Q: The target is a response regulatory domain-containing protein from Methylobacteriaceae: MQQTVSSGGAYGVQVLIAGRHKQWRDDVAAQLRRAGFAPTTVDCGVDAMTVLALGLPVDVLVTESSLSGELGSVELALEARALRPDLPIILASDGCREQVEAAELQADDLYVVAAERTDAVASTVREALNARI

The starting minibinder has 71 residues: MKRKEFLRIYNGMLDHFEKRDGKIIKEIKVSFDEDDRPLSIEVERPKEKRSVRLFRMIMTRIIEIDIEANQ

The predicted pose of the binder on its target:
Amino acid sequence: MQQTVSSGGAYGVQVLIAGRHKQWRDDVAAQLRRAGFAPTTVDCGVDAMTVLALGLPVDVLVTESSLSGELGSVELALEARALRPDLPIILASDGCREQVEAAELQADDLYVVAAERTDAVASTVREALNARI
Amino acid sequence: MKRKEFLRIYNGMLDHFEKRDGKIIKEIKVSFDEDDRPLSIEVERPKEKRSVRLFRMIMTRIIEIDIEANQ
């Protein structure tokens, strides 16, 4: 066992993608790879939290508003932010205004994109990372 | 993963959820196999609070992933 003190230099920006729909996850991952990011996909909120709990590198969380299982996207955003306070979070919403508003009231630094705009996720990731400064 | 690494993750997640709901330590039992790998986690009050249920689900998922990775 051992860890280097140096980080960031050995790998690219790590993006965790949580979403119920496989085609959506695959499309977003492909767009992120094209943009030079390193995506990892999960289909439910518990698995997303599991990745975070294991201490795996994640620089941005992207979640579809629809997730499988017990932990929904709003709850995932809250738990992920509580576990990693500086983690930018992007919600891919299907346009439900009430769901987006509830998420914004419960989590600071939540970014929203339309779920059908998978081509917009990479630029939103970049925006989120730049705003962290 | 072995007992020491698992317990580090376990205690970190327990702290994460206990900040919200207070102590839950008495209600949790973890078992390990003969190679000191985690086998199961039991929570005696799994339905009282959502944070307790989420903690159990996440730690169970970690155990499942570890078992699969070692088969």

Where do they meet?

A: Two binder helices cover a mostly helical target surface, where hydrophobic Val46, Met49, Ala53, Leu54, Leu71 and Leu83 lie beside acidic Asp47, Glu70, Glu75 and Glu79. All structures and binding outcomes here are computed predictions, not measurements.

Q: Binder Ile62, in the second helix, rests against target Leu54. Does I62T strengthen binding?

A: No, predicted binding gets far weaker, with no reliable placement of the binder. A polar hydroxyl may suit this hydrophobic spot poorly. The start remains the reference, meaning the best design so far, on which each mutant is built.

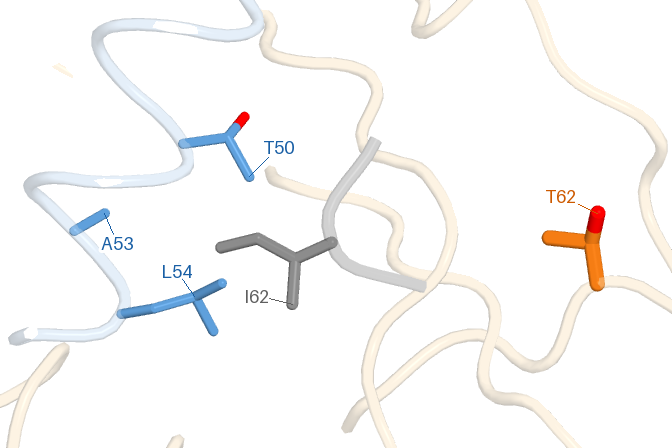
I62T overlaid on the reference pose near target Thr50, Ala53 and Leu54, with the old side chain gray, the new orange and the target blue. These views use one predicted model apiece and draw its polar contacts as dashes; only those that persist from model to model count as bonds in the text.

Q: Following I62F at the same spot, how does the binder compare?

A: It is predicted to bind far worse, again without a dependable pose. The ring may be too bulky.

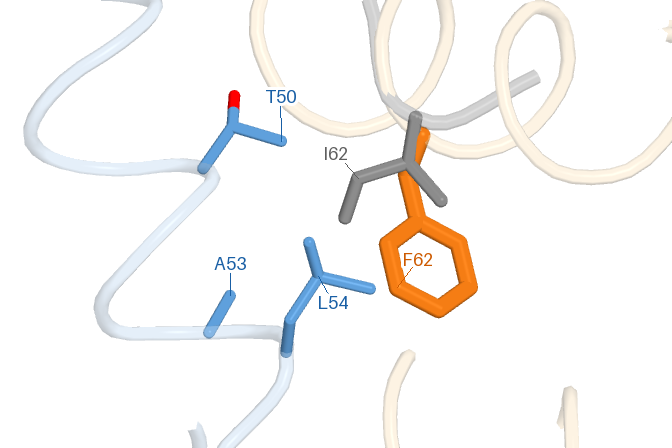
I62F near target Thr50, Ala53 and Leu54.

Q: Binder Arg50, in the second helix, salt-bridges target Glu75 and hydrogen-bonds to the target's Glu70 backbone. Does R50K bind more tightly or more loosely?

A: More tightly, by prediction, and it becomes the reference. Lysine keeps the positive charge and both interactions, so these do not explain the gain.

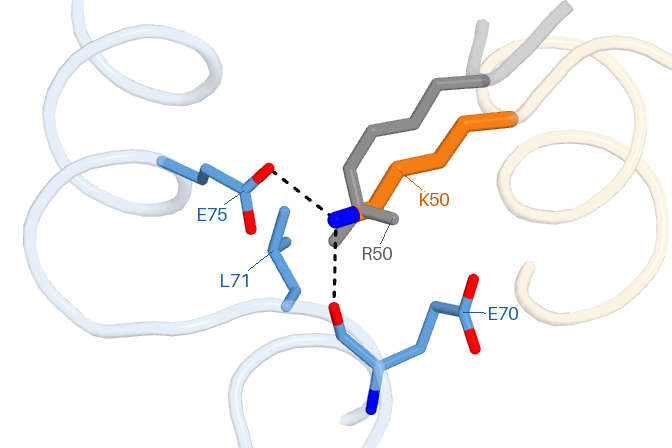
R50K near target Glu70, Leu71 and Glu75.

Q: Binder Lys47, in a loop, and Val52, in the second helix, make no lasting target contact. Do K47G and V52A strengthen binding?

A: Yes, predicted binding strengthens, and both carry forward. Neither new residue engages the target, so the effect may be indirect, and neither can be credited alone.

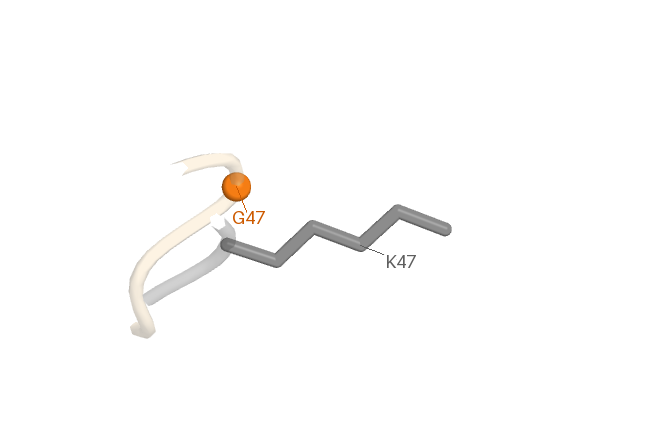
K47G, with no target residue nearby.

Q: The binder's own Leu54, in the second helix, touches target Leu71. How does L54M compare?

A: It is expected to bind worse. Methionine still reaches Leu71, but binder His16 and Lys50 lose their packing against target Glu79 and Glu70, respectively. Branched leucine may seat the helices better.

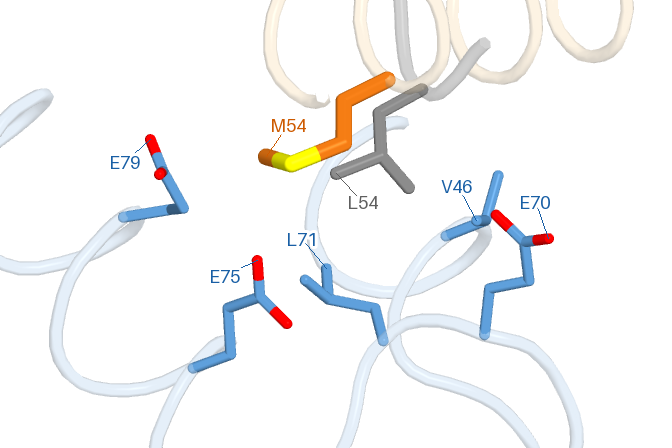
L54M near target Val46, Glu70, Leu71, Glu75 and Glu79.

Q: Binder Arg20, in the first helix, salt-bridges target Glu79, while Ile58, in the second, meets target Met49 and Thr50. Is binding tighter or looser with R20L and I58L?

A: Far looser in the prediction, with no trustworthy pose. Losing the charge or reshaping the hydrophobic contact could each be responsible.

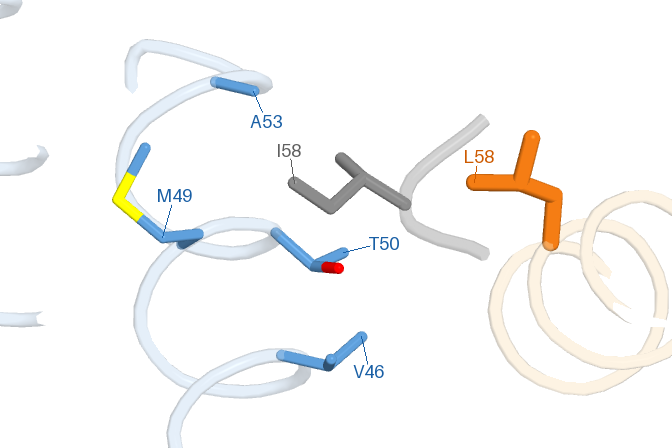
I58L overlaid on the reference pose near target Val46, Met49, Thr50 and Ala53.

Q: Does R20K, at that same salt bridge, strengthen binding?

A: No, modelled binding stays about the same, and the reference keeps arginine. Lysine also pairs with target Glu79, suggesting that either positive side chain serves.

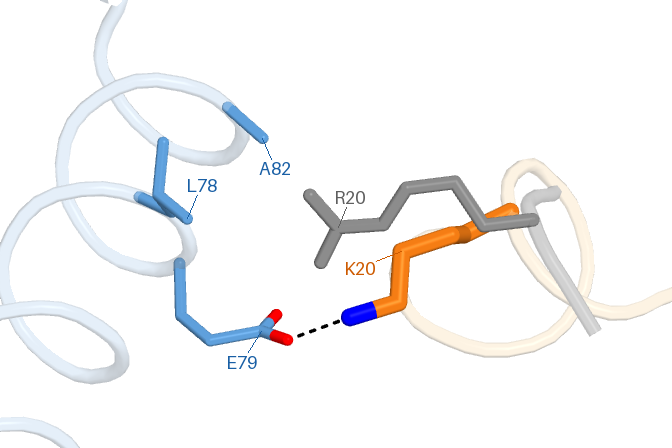
R20K near target Leu78, Glu79 and Ala82.

Q: Binder Gly12, in the first helix, has no stable target contact. How does G12K compare?

A: It is predicted to bind comparably and is not kept. Lysine only grazes target Leu52, Ala53 and Leu83, probably adding little.

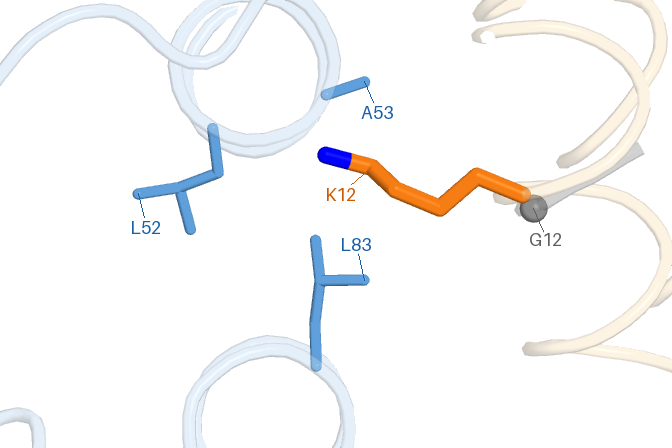
G12K near target Leu52, Ala53 and Leu83.

Q: Binder Phe17, in the first helix, joins Arg20 against target Glu79, and binder Ile62 meets target Leu54. Do F17Y, R20K and I62V tighten or loosen binding?

A: Predicted binding is far looser, and the pose is uncertain. R20K alone is tolerated, which points to the other mutations or the combination.

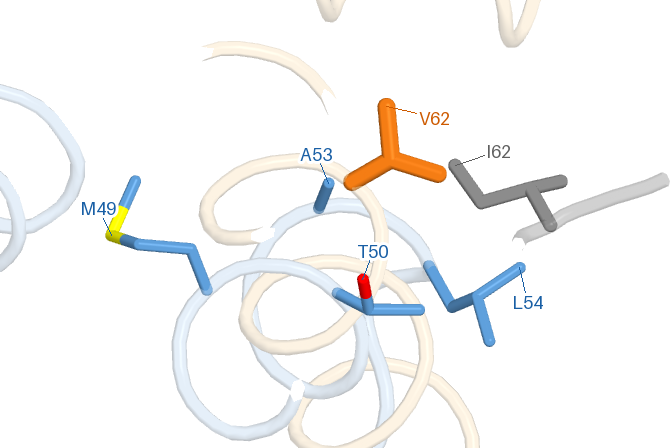
I62V overlaid on the reference pose near target Met49, Thr50, Ala53 and Leu54.

Q: Binder His16, in the first helix, hydrogen-bonds to target Glu79 and touches Ala82 and Leu83. In the second helix, Met57 covers target Val46 and Glu70, and Arg61 salt-bridges target Asp47 and touches Thr50. Do H16S, M57L and R61Y strengthen binding?

A: No, computed binding gets far weaker, and no clear pose emerges. Disturbing two polar anchors at once is a plausible cause.

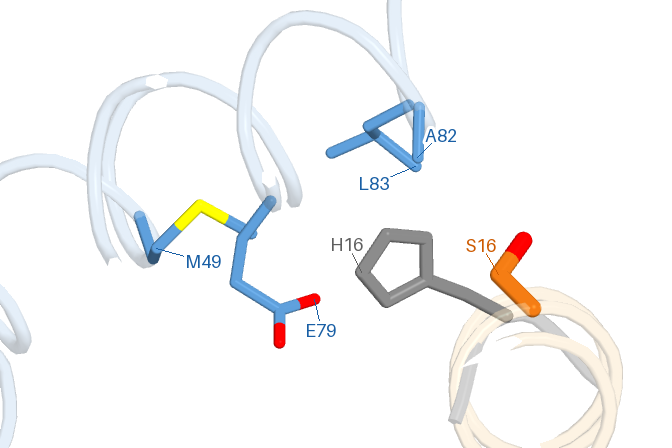
H16S overlaid on the reference pose near target Met49, Glu79, Ala82 and Leu83.

Q: Binder Phe17, Lys50 and Arg61 all contact acidic target residues. Following F17I, K50I and R61P, how does the mutant compare?

A: It is predicted to bind far worse, in a different pose. Binder Ile17 meets target Pro57, while binder Ile50 and Pro61 disengage. Both salt bridges are gone, and proline probably distorts the helix.

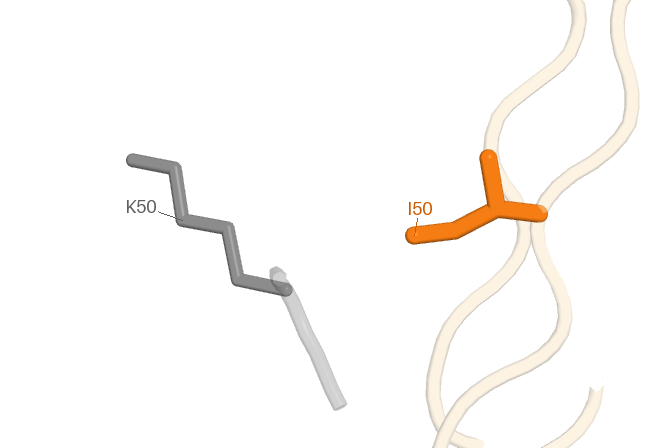
K50I, with the old binder overlaid on the new pose and no target residue nearby.

Q: Binder His16, Ile58 and Arg61 contact target Glu79, Met49 and Asp47, respectively. Is binding tighter or looser with H16S, I58V and R61K?

A: Far looser, as modelled. Binder Val58 and Lys61 keep the old partners, but Ser16 leaves target Glu79 and hydrogen-bonds to the target's Ala82 backbone. Binder Lys50 also loses its hold on target Glu70. Serine may be too short, though its effect is not isolated.

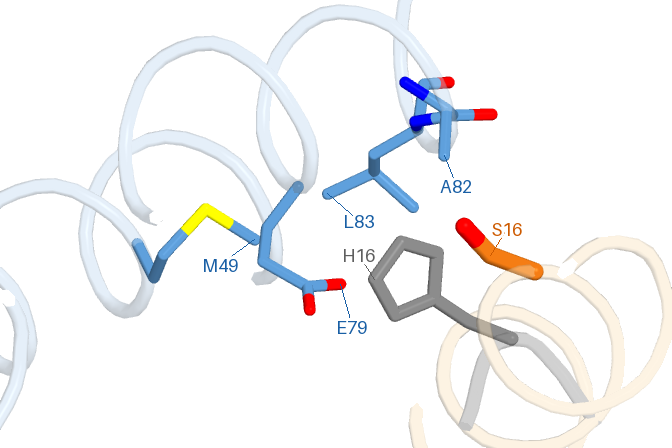
H16S near target Met49, Glu79, Ala82 and Leu83.

Q: Binder Met57 lies against target Val46 and Glu70. Does M57R strengthen binding?

A: No, predicted binding stays about the same, so methionine remains. Arginine gains a salt bridge to Glu70 but gives up Val46, apparently an even trade.

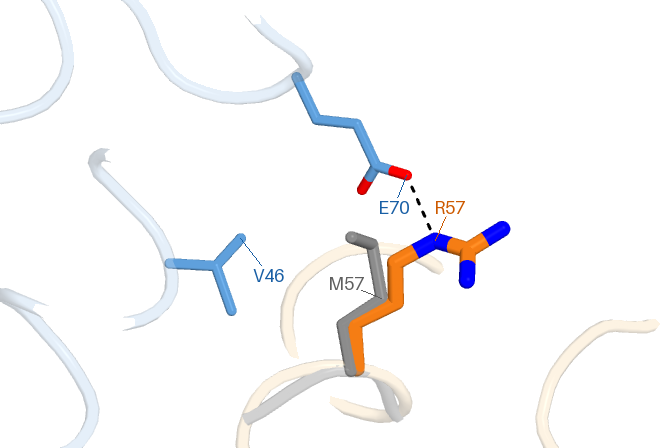
M57R near target Val46 and Glu70.

Q: Binder Phe17 and Arg20 meet target Glu79, and binder Arg61 pairs with target Asp47. How does a mutant with F17Y, R20F and R61H compare?

A: It is expected to bind far worse and cannot be placed reliably. Removing two positive charges opposite acidic residues is a likely reason.

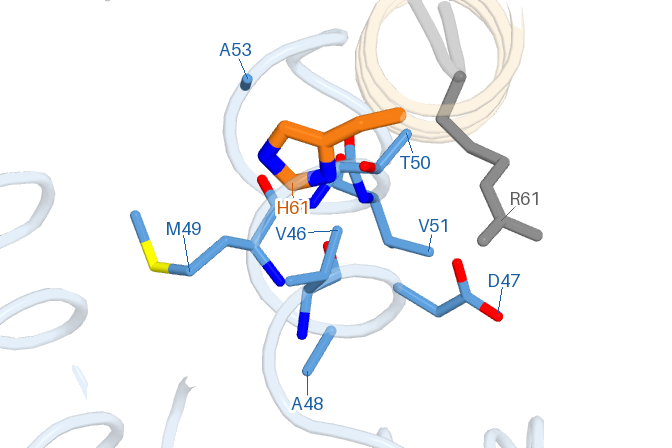
R61H overlaid on the reference pose near target residues including Asp47 and Thr50.

Q: Binder Arg45, in a loop, and Thr60, in the second helix, have no regular target partner. Do R45E and T60S strengthen binding?

A: No, computed binding is about the same, and neither is kept. Both remain outside the interface, which may explain why even a charge reversal is tolerated.

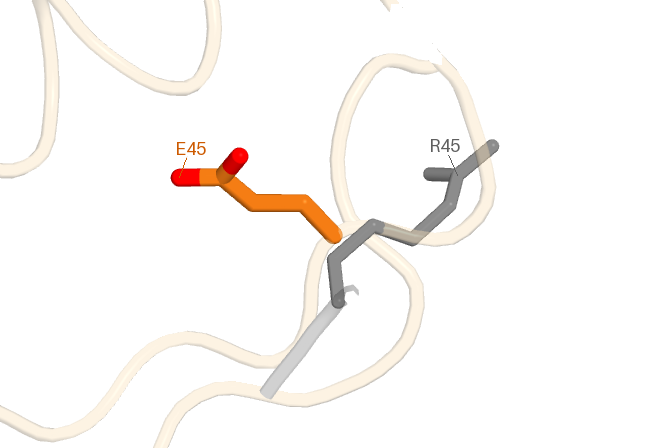
R45E, with no target residue nearby.

Q: Binder Lys50 holds target Glu70 and Glu75, and binder Met57 touches target Val46 and Glu70. Do K50R and M57L tighten or loosen binding?

A: They loosen predicted binding. Leucine keeps methionine's partners and arginine adds a salt bridge to Glu70, so the contacts leave the loss unexplained.

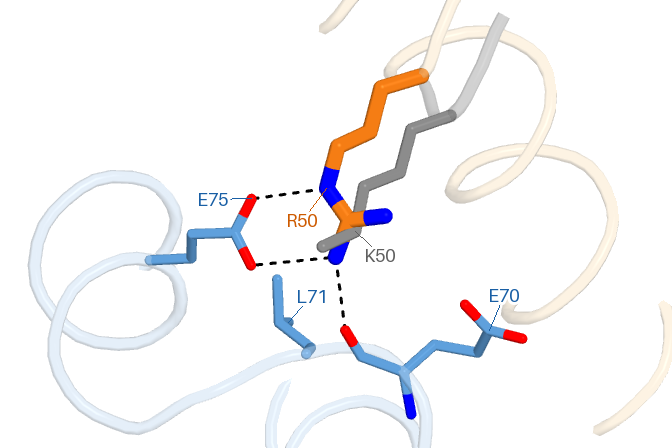
K50R near target Glu70, Leu71 and Glu75.

Q: Binder Met1, in the terminal loop, brushes target Leu54, and binder Arg20 pairs with target Glu79. Following M1W and R20V, how does binding compare?

A: It is predicted to be far worse. Tryptophan settles against target Leu54, but valine scarcely reaches Glu79, and binder Arg61 loses target Thr50. The missing salt bridge is the likeliest cause, although M1W could contribute.

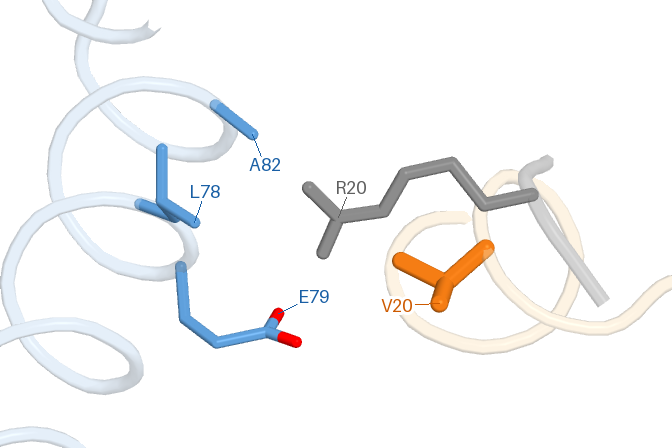
R20V near target Leu78, Glu79 and Ala82.

Q: Binder Ile62 touches target Leu54, whereas binder Tyr10 and Asp66, in the first and second helices, make no lasting target contact. Do Y10M, I62A and D66S strengthen binding?

A: Yes, predicted binding strengthens, and this mutant becomes the reference. Binder Ala62 still meets target Leu54, now joined by binder Met1 and Ile65, while Met10 and Ser66 stay off the target. Small, nonpolar alanine may let its neighbours close in, but no single mutation can take the credit.

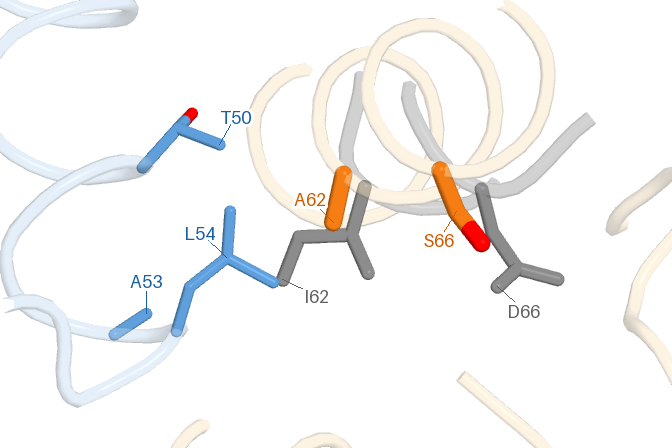
I62A and D66S, shown with target Thr50, Ala53 and Leu54.

Q: Binder Lys50 still holds target Glu70 and Glu75. Does K50R alone bind more tightly or more loosely than this reference?

A: Neither; it is predicted to bind about as well, so lysine stays. Arginine adds a salt bridge to Glu70 without evident benefit. Lysine's earlier advantage may depend on the surrounding sequence.

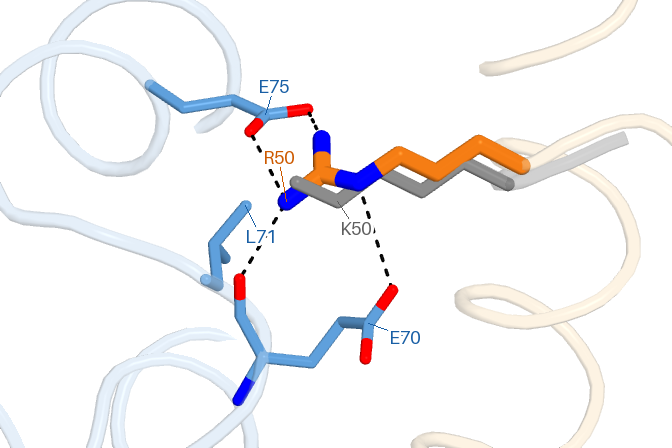
K50R near target Glu70, Leu71 and Glu75.

Q: Which design ranks best overall?

A: The one carrying Y10M, K47G, R50K, V52A, I62A and D66S, which has a confidently modelled interface and is predicted to bind far better than the start: MKRKEFLRIMNGMLDHFEKRDGKIIKEIKVSFDEDDRPLSIEVERPGEKKSARLFRMIMTRAIEISIEANQ

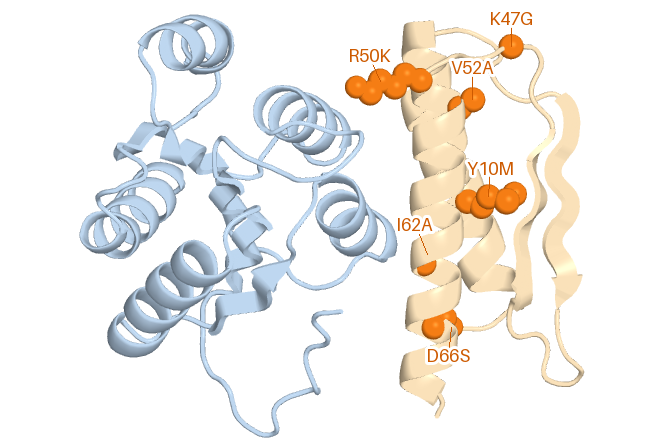
The final complex, with the target pale blue, the binder pale orange and side chains that differ from the start as orange spheres.

Q: What does this target want from a binder?

A: The predictions favor positive side chains facing the target's acids: Arg or Lys at binder position 20 for Glu79, Lys50 (or Arg, depending on context) for Glu75, Arg53 for Glu70 and Arg61 for Asp47. Binder His16 adds a hydrogen bond to target Glu79. Among these, the predictions favor hydrophobic packing from binder Ile9, Met13, Leu54, Met57 and Ile58, though arginine also serves at 57. Target Leu54 is best covered by binder Ala62 together with Met1, Ile9 and Ile65.

They disfavor threonine or phenylalanine at binder position 62 and methionine at 54. Every mutant that loses His16, or the positive charge at 20 or 61, also has far weaker predicted binding, although each carries other mutations too.